The target was a TerB family tellurite resistance protein from an unclassified Prevotella.

Target sequence: MEKIISTVKLMAKTGLFFANCDGNFDKREHDFIEGFLSGIQSVGDIDDELKNDVLDTLNHKYTLDGIVEETQQLIDGFNEDERKAILVTISQFVLKVLSKDKRVDSLERANYEQWKERMGIA

Starting nanobody, numbered sequentially along the chain: QVQLQESGGGLVAAGGSLRLSCAASGNTSLILVIGWYRQAPGKERELVASISFTGKLRYADSVKGRFTISRDNAKNTVYLAMASLKPEDTAVYYCAAPPLDNLPGIDGNPLDNFYWGQGTQVTVSS

Here is the predicted structure of the unmutated complex.
């Protein structure tokens, strides 16, 4: 239960970080993440706190180092197979977020590849 | 990686009862919802019932009051209890779960990307 919620929060935060890391806002990427959070809320019958916490918190600041550290903290409680599954899930979600923007941005790509390398997803 | 395995299908007379099981294995901690789907000959797969990680239940209108979905977390198993069965319930029944990044109602992903079981045949004789 709480593992799922923590994973969902990290997926959304990671997606928003990469969507915004070059300073360019894309409404399609933001709408996709908001739709994802609304879907989780609908499936789980969970109040608005999850959605609002993620959206409000990420409006301030996140760094690549910070996302990597938060991801490490999440996966420390899991076994090797679970860690790999969580990392692949987050990675694939981020790719879906980025696919909503047709523009290719070298900073987004470099940060995404660095994140993958630091998390061992290569 | 999530694997789903159905069991409990068979032939039953109209008005009878049957209980299907869906055993989940692999990385089940990332499963947000498990659903039962069915496909009758010549028709599309349709949702029959689902149960979320918080216990939220959904049923197709055609099975409300006759079917009950439940879960045993200790066994990672979801059940579909079917009562008052009708010939039109005849179908292959599948359990399925979306990957966490491909939930129902989220943009662009078809049911084909779900984790699916192999299916179990239910045949209701008139």
């Amino acid at each position: 239960m709480e593992k799922i919620i923590s994973t969902v929060k990290l997926m959304a935060k990671t997606g928003l970080f990469f969507a915004n890391c070059d300073g360019n806002f894309d409404k399609r990427e933001h709408d996709f993440i908001e739709g994802f959070l609304s879907g989780i809320q609908s499936v789980g019958d969970i109040d608005d706190e999850l959605k609002n916490d993620v959206l409000d918190t990420l409006n301030h600041k996140y760094t690549l180092d910070g996302i990597v550290e938060e991801t490490q903290q999440l996966i420390d409680g899991f076994n090797e197979d679970e860690r790999k599954a969580i990392l692949v899930t987050i990675s694939q979600f981020v790719l879906k977020v980025l696919s909503k923007d047709k523009r290719v941005d070298s900073l987004e790509r470099a940060n995404y590849e660095q994140w993958k390398e630091r998390m061992g997803i290569a | 990686q999530v694997q789903l395995q159905e069991s409990g299908g068979g032939l039953v007379a109209a008005g009878g009862s049957l209980r299907l099981s869906c055993a989940a294995s692999g990385n089940t901690s990332l499963i947000l919802v498990i659903g039962w789907y069915r496909q009758a000959p010549g028709k599309e797969r349709e949702l029959v019932a689902s149960i979320s990680f918080t216990g939220k239940l959904r049923y197709a209108d055609s099975v409300k009051g006759r079917f009950t979905i439940s879960r045993d977390n200790a066994k990672n198993t979801v059940y579909l209890a079917m009562a008052s069965l009708k010939p039109e319930d005849t179908a292959v029944y599948y359990c399925a779960a979306p990957p966490l990044d491909n939930l129902p109602g989220i943009d662009g992903n078809p049911l084909d990307n779900f984790y699916w079981g192999q299916g179990t045949q239910v045949t209701v004789s008139s």

All structures and binding effects reported here were computed rather than measured.

## Step 1: Positions 58, 100, 101 and 103

The substitutions p.Arg58Gly, p.Leu100Ile, p.Asp101Tyr and p.Leu103Phe were modeled together and appeared to leave binding about the same. In CDR3, Tyr101 gave up a salt bridge to target Lys96 and lay against target Thr89, Gln92 and Phe93, while Phe103 additionally reached target Val43. Ile100 lost target Thr7 and Val8, and Gly58 in CDR2 lost a hydrogen bond to target Ser42. Gains and losses may have canceled, and the starting design remained the reference.

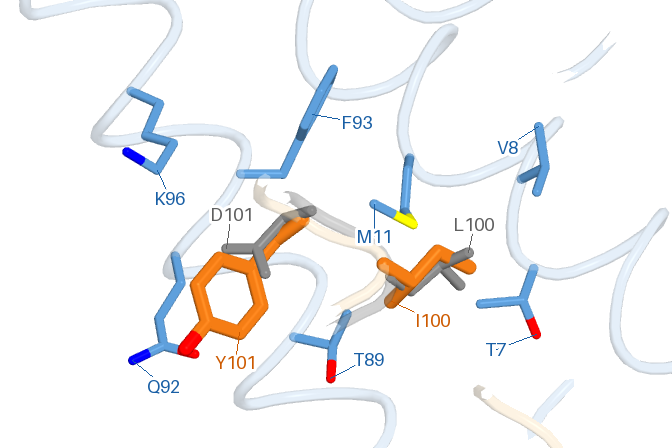
Binder substitutions p.Asp101Tyr and p.Leu100Ile, with old side chains in gray, new ones in orange, and target residues including Met11, Phe93 and Lys96 in blue. Here and below, any dashes link polar atoms that lie close in one sampled model; the description keeps to bonds found in a majority of the models.

## Step 2: Positions 30, 31, 102 and 107

The variant carrying p.Leu30Arg, p.Ile31Phe, p.Asn102Lys and p.Asp107Gly showed greatly reduced predicted binding and was discarded. It could not be placed reliably on the target. In the reference, Leu30 of CDR1 rested on target Thr7, Ala85 and Ile86, and Asp107 paired with target Lys100, so a charge on a largely nonpolar patch and a missing salt bridge were both plausible costs.

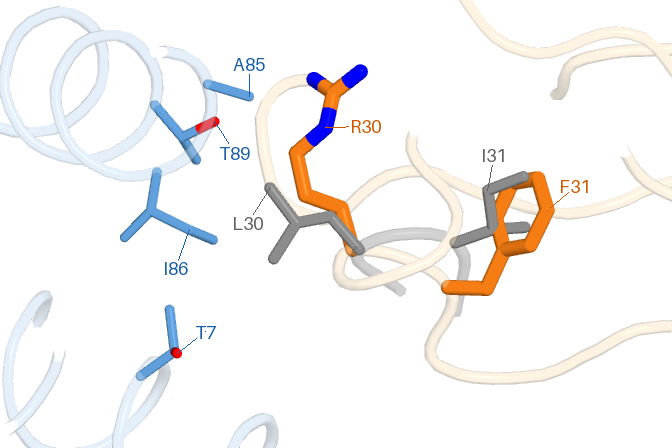
Binder p.Leu30Arg and p.Ile31Phe beside target Thr7, Ala85, Ile86 and Thr89.

## Step 3: Positions 104 and 106

With p.Pro104Leu and p.Ile106Asn in CDR3, the predicted hold on the target was tighter. Pro104 had made no stable contact, whereas Leu104 met target Phe32. Asn106 exchanged the isoleucine's packing against target Phe32 and Phe36 for a hydrogen bond to target Lys96, which lost its salt bridge to binder Asp101. The loop seemed to gain a polar contact while still covering an aromatic ring. This design became the reference.

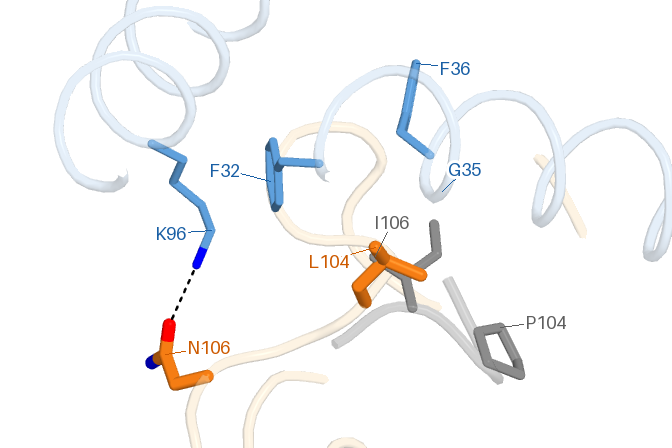
Binder p.Ile106Asn and p.Pro104Leu near target Phe32, Phe36 and Lys96, with the old binder superimposed on the new pose.

## Step 4: Positions 33 and 104

When modeled, p.Val33Ala and p.Leu104Asn appeared to impair binding severely, and neither was kept. Ala33 in CDR1 only grazed target Val43, against which valine had packed, and binder Ser52 lost its hydrogen bond to that residue's backbone. Asn104 remained against target Phe32, but its polar amide probably suited the ring less well than leucine had.

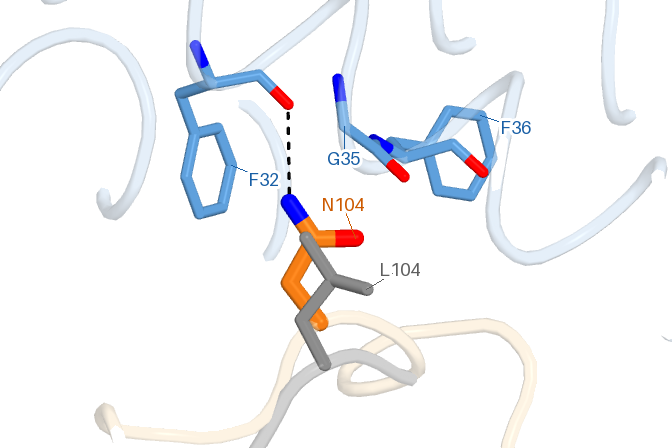
Binder p.Leu104Asn with target Phe32, Gly35 and Phe36.

## Step 5: Positions 29, 31, 52 and 101

The p.Ser29Gly, p.Ile31Pro, p.Ser52Asp and p.Asp101Thr variant showed much weaker predicted binding and adopted a different pose. Ser52 in CDR2 had bonded to the backbone of target Val43, whereas Asp52 lay on target Ile4, near the like charge of target Glu2. Thr101 left target Thr89, Gln92 and Phe93. The rearrangement could not be traced to one substitution, and the reference stood.

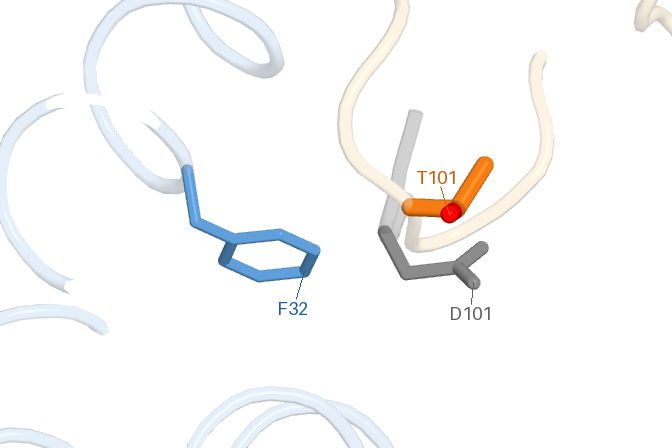
Binder p.Asp101Thr near target Phe32, with the old binder superimposed on the new pose.

## Step 6: Positions 30, 32, 101 and 105

After p.Leu30Trp, p.Leu32Phe, p.Asp101Glu and p.Gly105Ala, the computed hold was far looser, and the set was rejected. No dependable pose emerged. Leu30 had touched target Ala85, and Leu32 had fitted among target Ile4, Ile40 and Val43, so the aromatic replacements may have been too bulky for these helical surfaces.

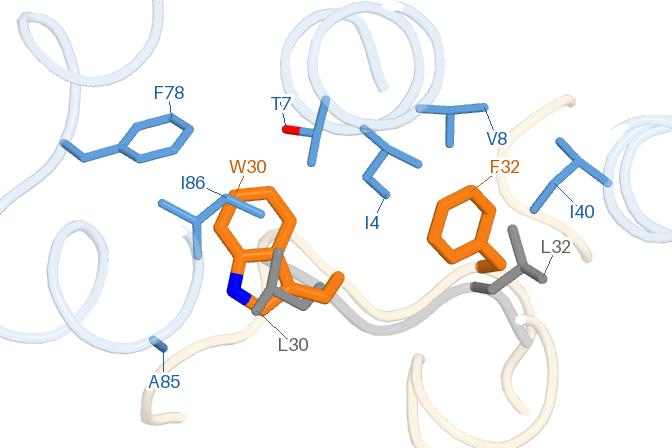
Binder p.Leu30Trp and p.Leu32Phe among target residues including Ile4, Ile40 and Ala85.

## Step 7: Positions 33, 52, 102 and 105

Modeling of p.Val33Thr, p.Ser52Ala, p.Asn102Gly and p.Gly105Arg indicated impaired binding. Ala52 lacked the hydroxyl that had bonded to the backbone of target Val43, although Thr33 supplied such a bond instead. Gly102 lost the hydrogen bond to target Lys96, Arg105 found no partner, and CDR1 withdrew from target Ala85. These losses presumably outweighed the new contacts, and the reference was retained.

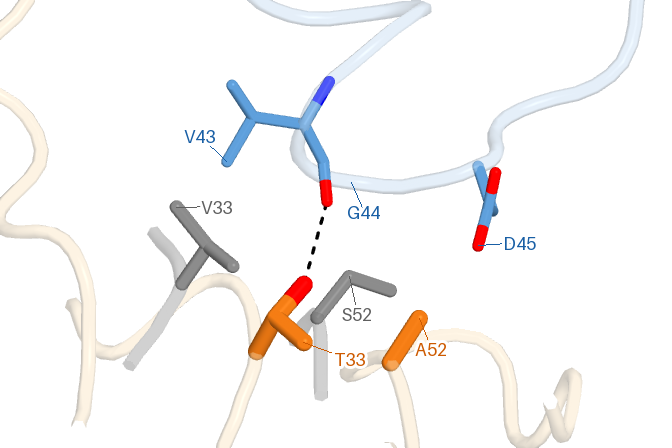
Binder p.Ser52Ala and p.Val33Thr alongside target Val43, Gly44 and Asp45.

## Step 8: Positions 30, 52, 101 and 102

The variant with p.Leu30Val, p.Ser52Gly, p.Asp101Leu and p.Asn102Val showed sharply reduced predicted binding and was set aside. Its placement was too uncertain for contacts to be assigned. Removing both Ser52 and Asn102, which had formed hydrogen bonds to target Val43 and Lys96 respectively, may have loosened two loops at once.

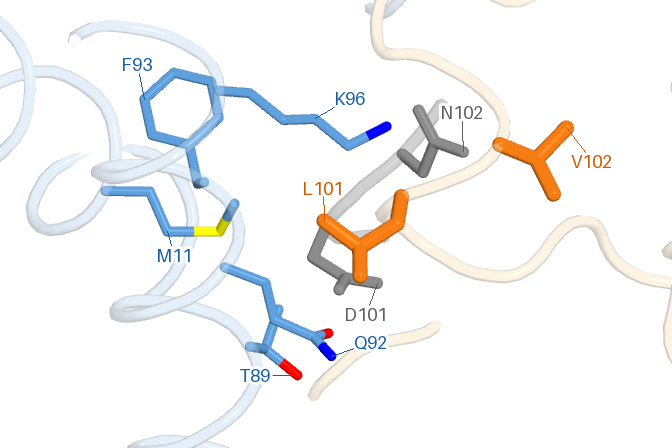
Binder p.Asp101Leu and p.Asn102Val with target residues including Thr89, Gln92 and Lys96.

## Step 9: Positions 58, 101, 105 and 113

The changes p.Arg58Lys, p.Asp101Arg, p.Gly105Arg and p.Asn113Gln loosened the predicted hold and were not adopted. Of the original residues, only Asp101 had made substantial contact, against target Thr89, Gln92 and Phe93. Arg101 made none that persisted, perhaps because nearby target Lys96 repelled it. Binder Leu32 and Val33 also parted from target Val43.

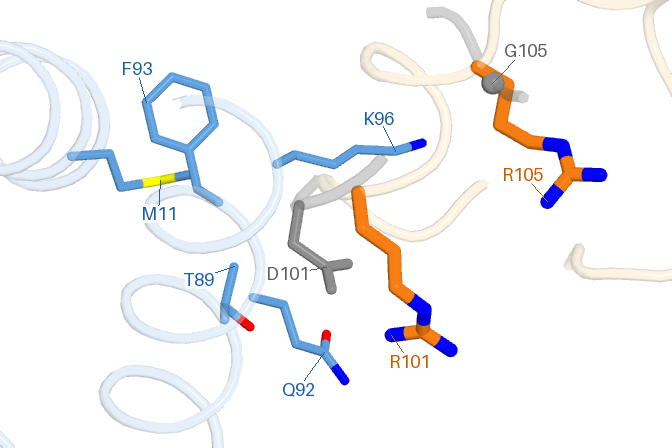
Binder p.Asp101Arg and p.Gly105Arg with target residues including Gln92, Phe93 and Lys96.

## Step 10: Positions 34, 52, 98 and 101

In the model, p.Ile34Thr, p.Ser52Ala, p.Pro98Leu and p.Asp101Ile appeared to enhance binding. Ile101 lay against target Thr89 and Gln92, probably with a lower cost of shedding water than aspartate. Leu98 brushed target Val43, and binder Leu30, Leu100 and Leu104 gained target Lys3, Thr7 and Phe36, respectively. Thr34 made no stable contact. The added packing may have outweighed the hydrogen bonds lost at binder positions 52 and 102. All four substitutions entered the reference.

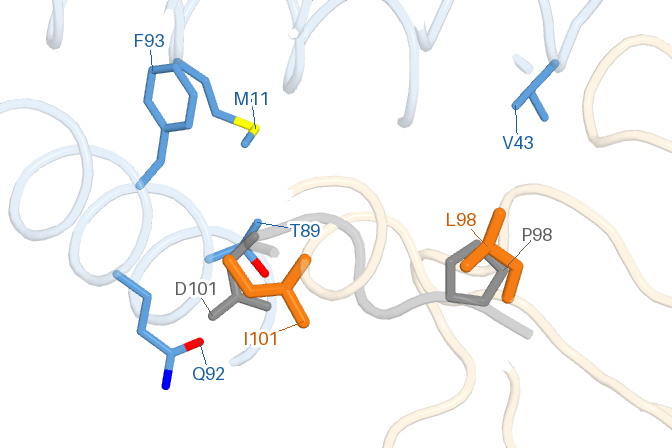
Binder p.Asp101Ile and p.Pro98Leu with target residues including Val43, Thr89 and Gln92.

## Step 11: Positions 29, 54, 100 and 104

The p.Ser29Asn, p.Thr54Ser, p.Leu100Ile and p.Leu104Met variant showed reduced predicted binding. Ile100, which branches closer to the backbone than leucine, gained target Ile40 but lost target Thr7, Val8 and Thr89. Met104 lost target Phe32, while Ser54 kept its hydrogen bond to target Gly44 without the packing that threonine had provided. Side-chain shape thus seemed to matter even among similar residues. The reference was unchanged.

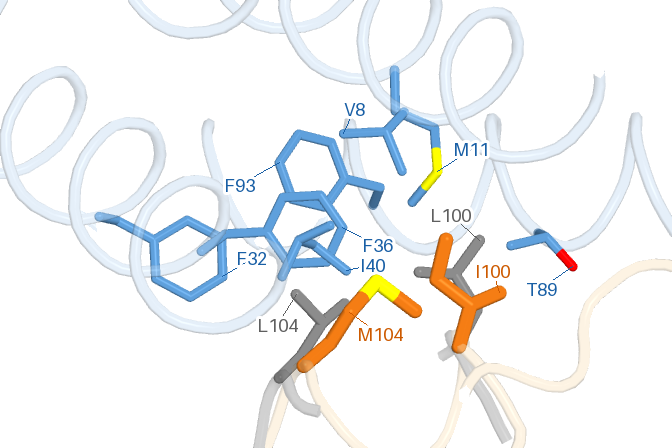
Binder p.Leu100Ile and p.Leu104Met among target residues including Val8, Met11, Phe32 and Phe36.

## Step 12: Positions 27 and 30

With p.Asn27Phe and p.Leu30Ile in CDR1, the computed hold was much looser, and both were dropped. Leu30 had spanned target Lys3 and Ile4 on one helix and Ala85, Ile86 and Thr89 on another, whereas Ile30 reached only target Ile4 and Thr7. Losing this bridge was a likely cause, although Phe27, which found no lasting partner, may have contributed.

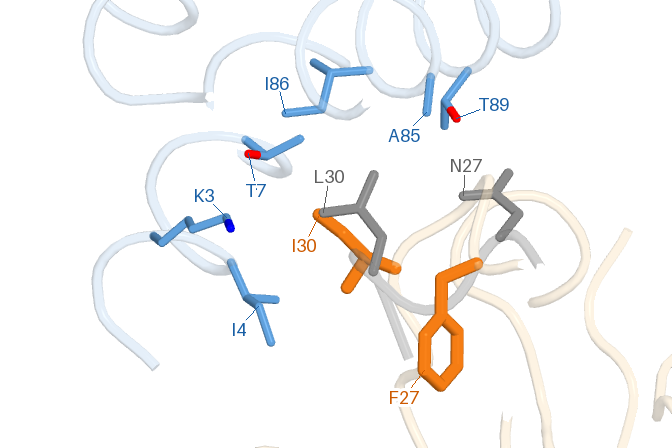
Binder p.Leu30Ile and p.Asn27Phe near target residues including Lys3, Ile4, Ala85 and Ile86.

## Step 13: Positions 57, 105, 108 and 110

Modeled together, p.Leu57Thr, p.Gly105Arg, p.Gly108Asp and p.Pro110Leu appeared to strengthen binding, and the variant became the reference. None of these positions had engaged the target steadily, and afterward only Leu110 skimmed target Val43, so their own contacts did not explain the gain. An indirect effect was possible: binder Ala52 and Leu98 settled onto target Gly44 and Val43, and binder Arg58 replaced Lys56 in a salt bridge with target Asp45.

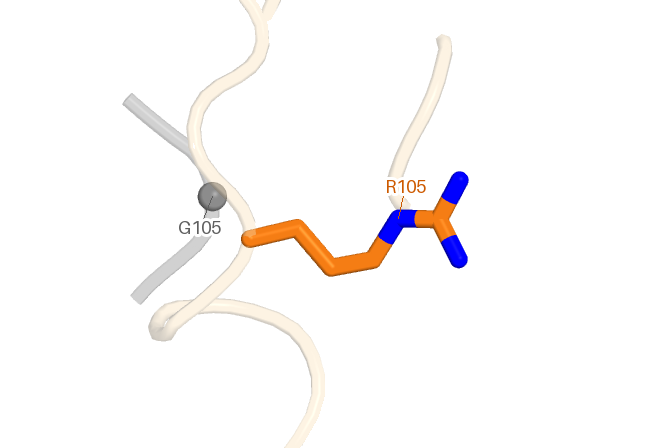
Binder p.Gly105Arg, with no target residue near enough to be drawn.

## Step 14: Positions 33, 58, 101 and 103

The variant bearing p.Val33Thr, p.Arg58Lys, p.Ile101Gly and p.Leu103Arg showed weaker predicted binding and was not carried forward. Thr33 still met target Val43, but Lys58, despite its positive charge, kept neither the salt bridge to target Asp45 nor the hydrogen bond to target Ser42. Gly101 had no side chain to cover target Thr89 and Gln92, and charged Arg103 left the nonpolar target residues Phe36 and Ile40. Any of these losses could have mattered.

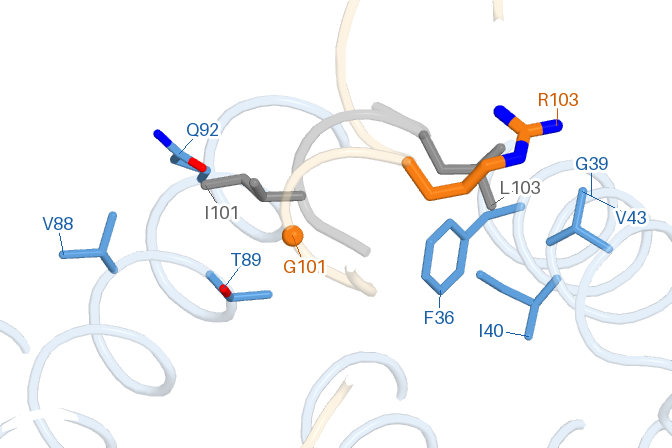
Binder p.Ile101Gly and p.Leu103Arg with target residues including Phe36, Ile40, Thr89 and Gln92.

## Step 15: Positions 29, 32, 54 and 104

Following p.Ser29Asn, p.Leu32Phe, p.Thr54Ser and p.Leu104Ala, the predicted hold was far looser, and the reference was kept. Phe32 touched more of the target than leucine had, but the pose shifted and binder Leu30 left target Ala85 and Ile86. Asn29 lost a backbone hydrogen bond to target Lys3, and Ser54 bonded to target Asp45 instead of Gly44. Ala104 gained a backbone bond to target Lys96 but lost target Phe36 and Gln92. Added bulk in CDR1 and reduced bulk in CDR3 may both have spoiled the fit.

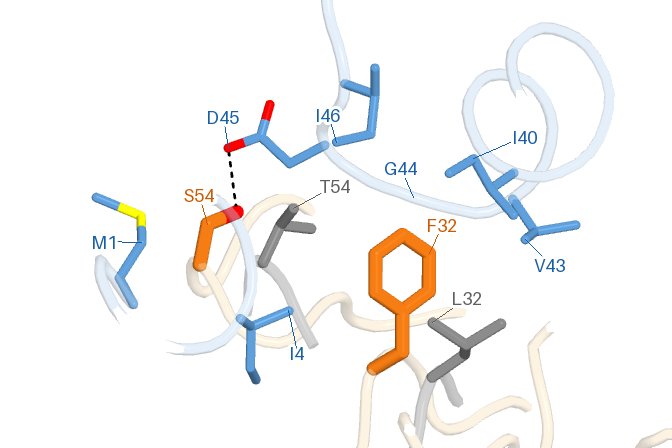
Binder p.Leu32Phe and p.Thr54Ser beside target residues including Ile4, Ile40, Gly44 and Asp45.

## The resulting design and the target's preferences

The design from step 13 was the best overall, with far better predicted binding than the starting nanobody.

Its sequence was: QVQLQESGGGLVAAGGSLRLSCAASGNTSLILVTGWYRQAPGKERELVASIAFTGKTRYADSVKGRFTISRDNAKNTVYLAMASLKPEDTAVYYCAALPLINLLRNDDNLLDNFYWGQGTQVTVSS

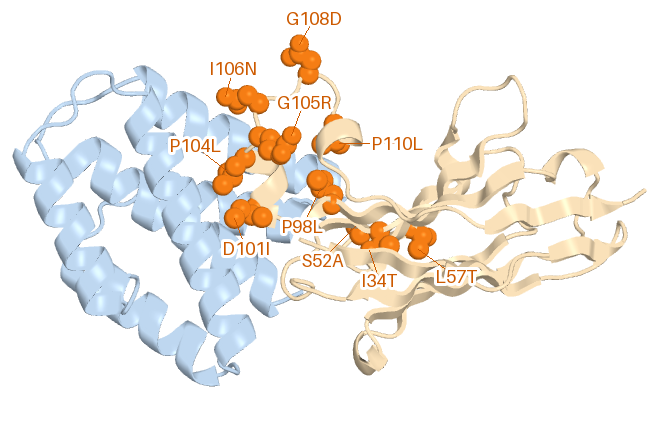
The whole final complex, with the target in pale blue, the binder in pale orange, and side chains that differ from the start as orange spheres.

The predictions favored medium-sized aliphatic side chains against the target's helices. In CDR1, Leu30 bridged target Ile4 and Ala85, while Leu32 and Val33 covered target Val43. In CDR3, Leu100 lay on target Val8 and Met11, Ile101 on target Thr89 and Gln92, and Leu103 and Leu104 around target Phe36. CDR2 met the target's loop with more mixed chemistry: Phe53 rested on target Gly44 and the N-terminus, Thr54 bonded to the backbone of target Gly44, and Lys56 and Arg58 engaged target Asp45.

The predictions disfavored sets that replaced binder Leu30 or Leu104, enlarged Leu32 to phenylalanine, shortened Thr54 to serine, or put arginine at position 101 or 103. Because no substitution was tested alone, these preferences remained inferences. Taken together, they favored closely fitted nonpolar packing, mostly by leucine, with hydrogen bonds and positive charge directed toward the target's loop at Asp45.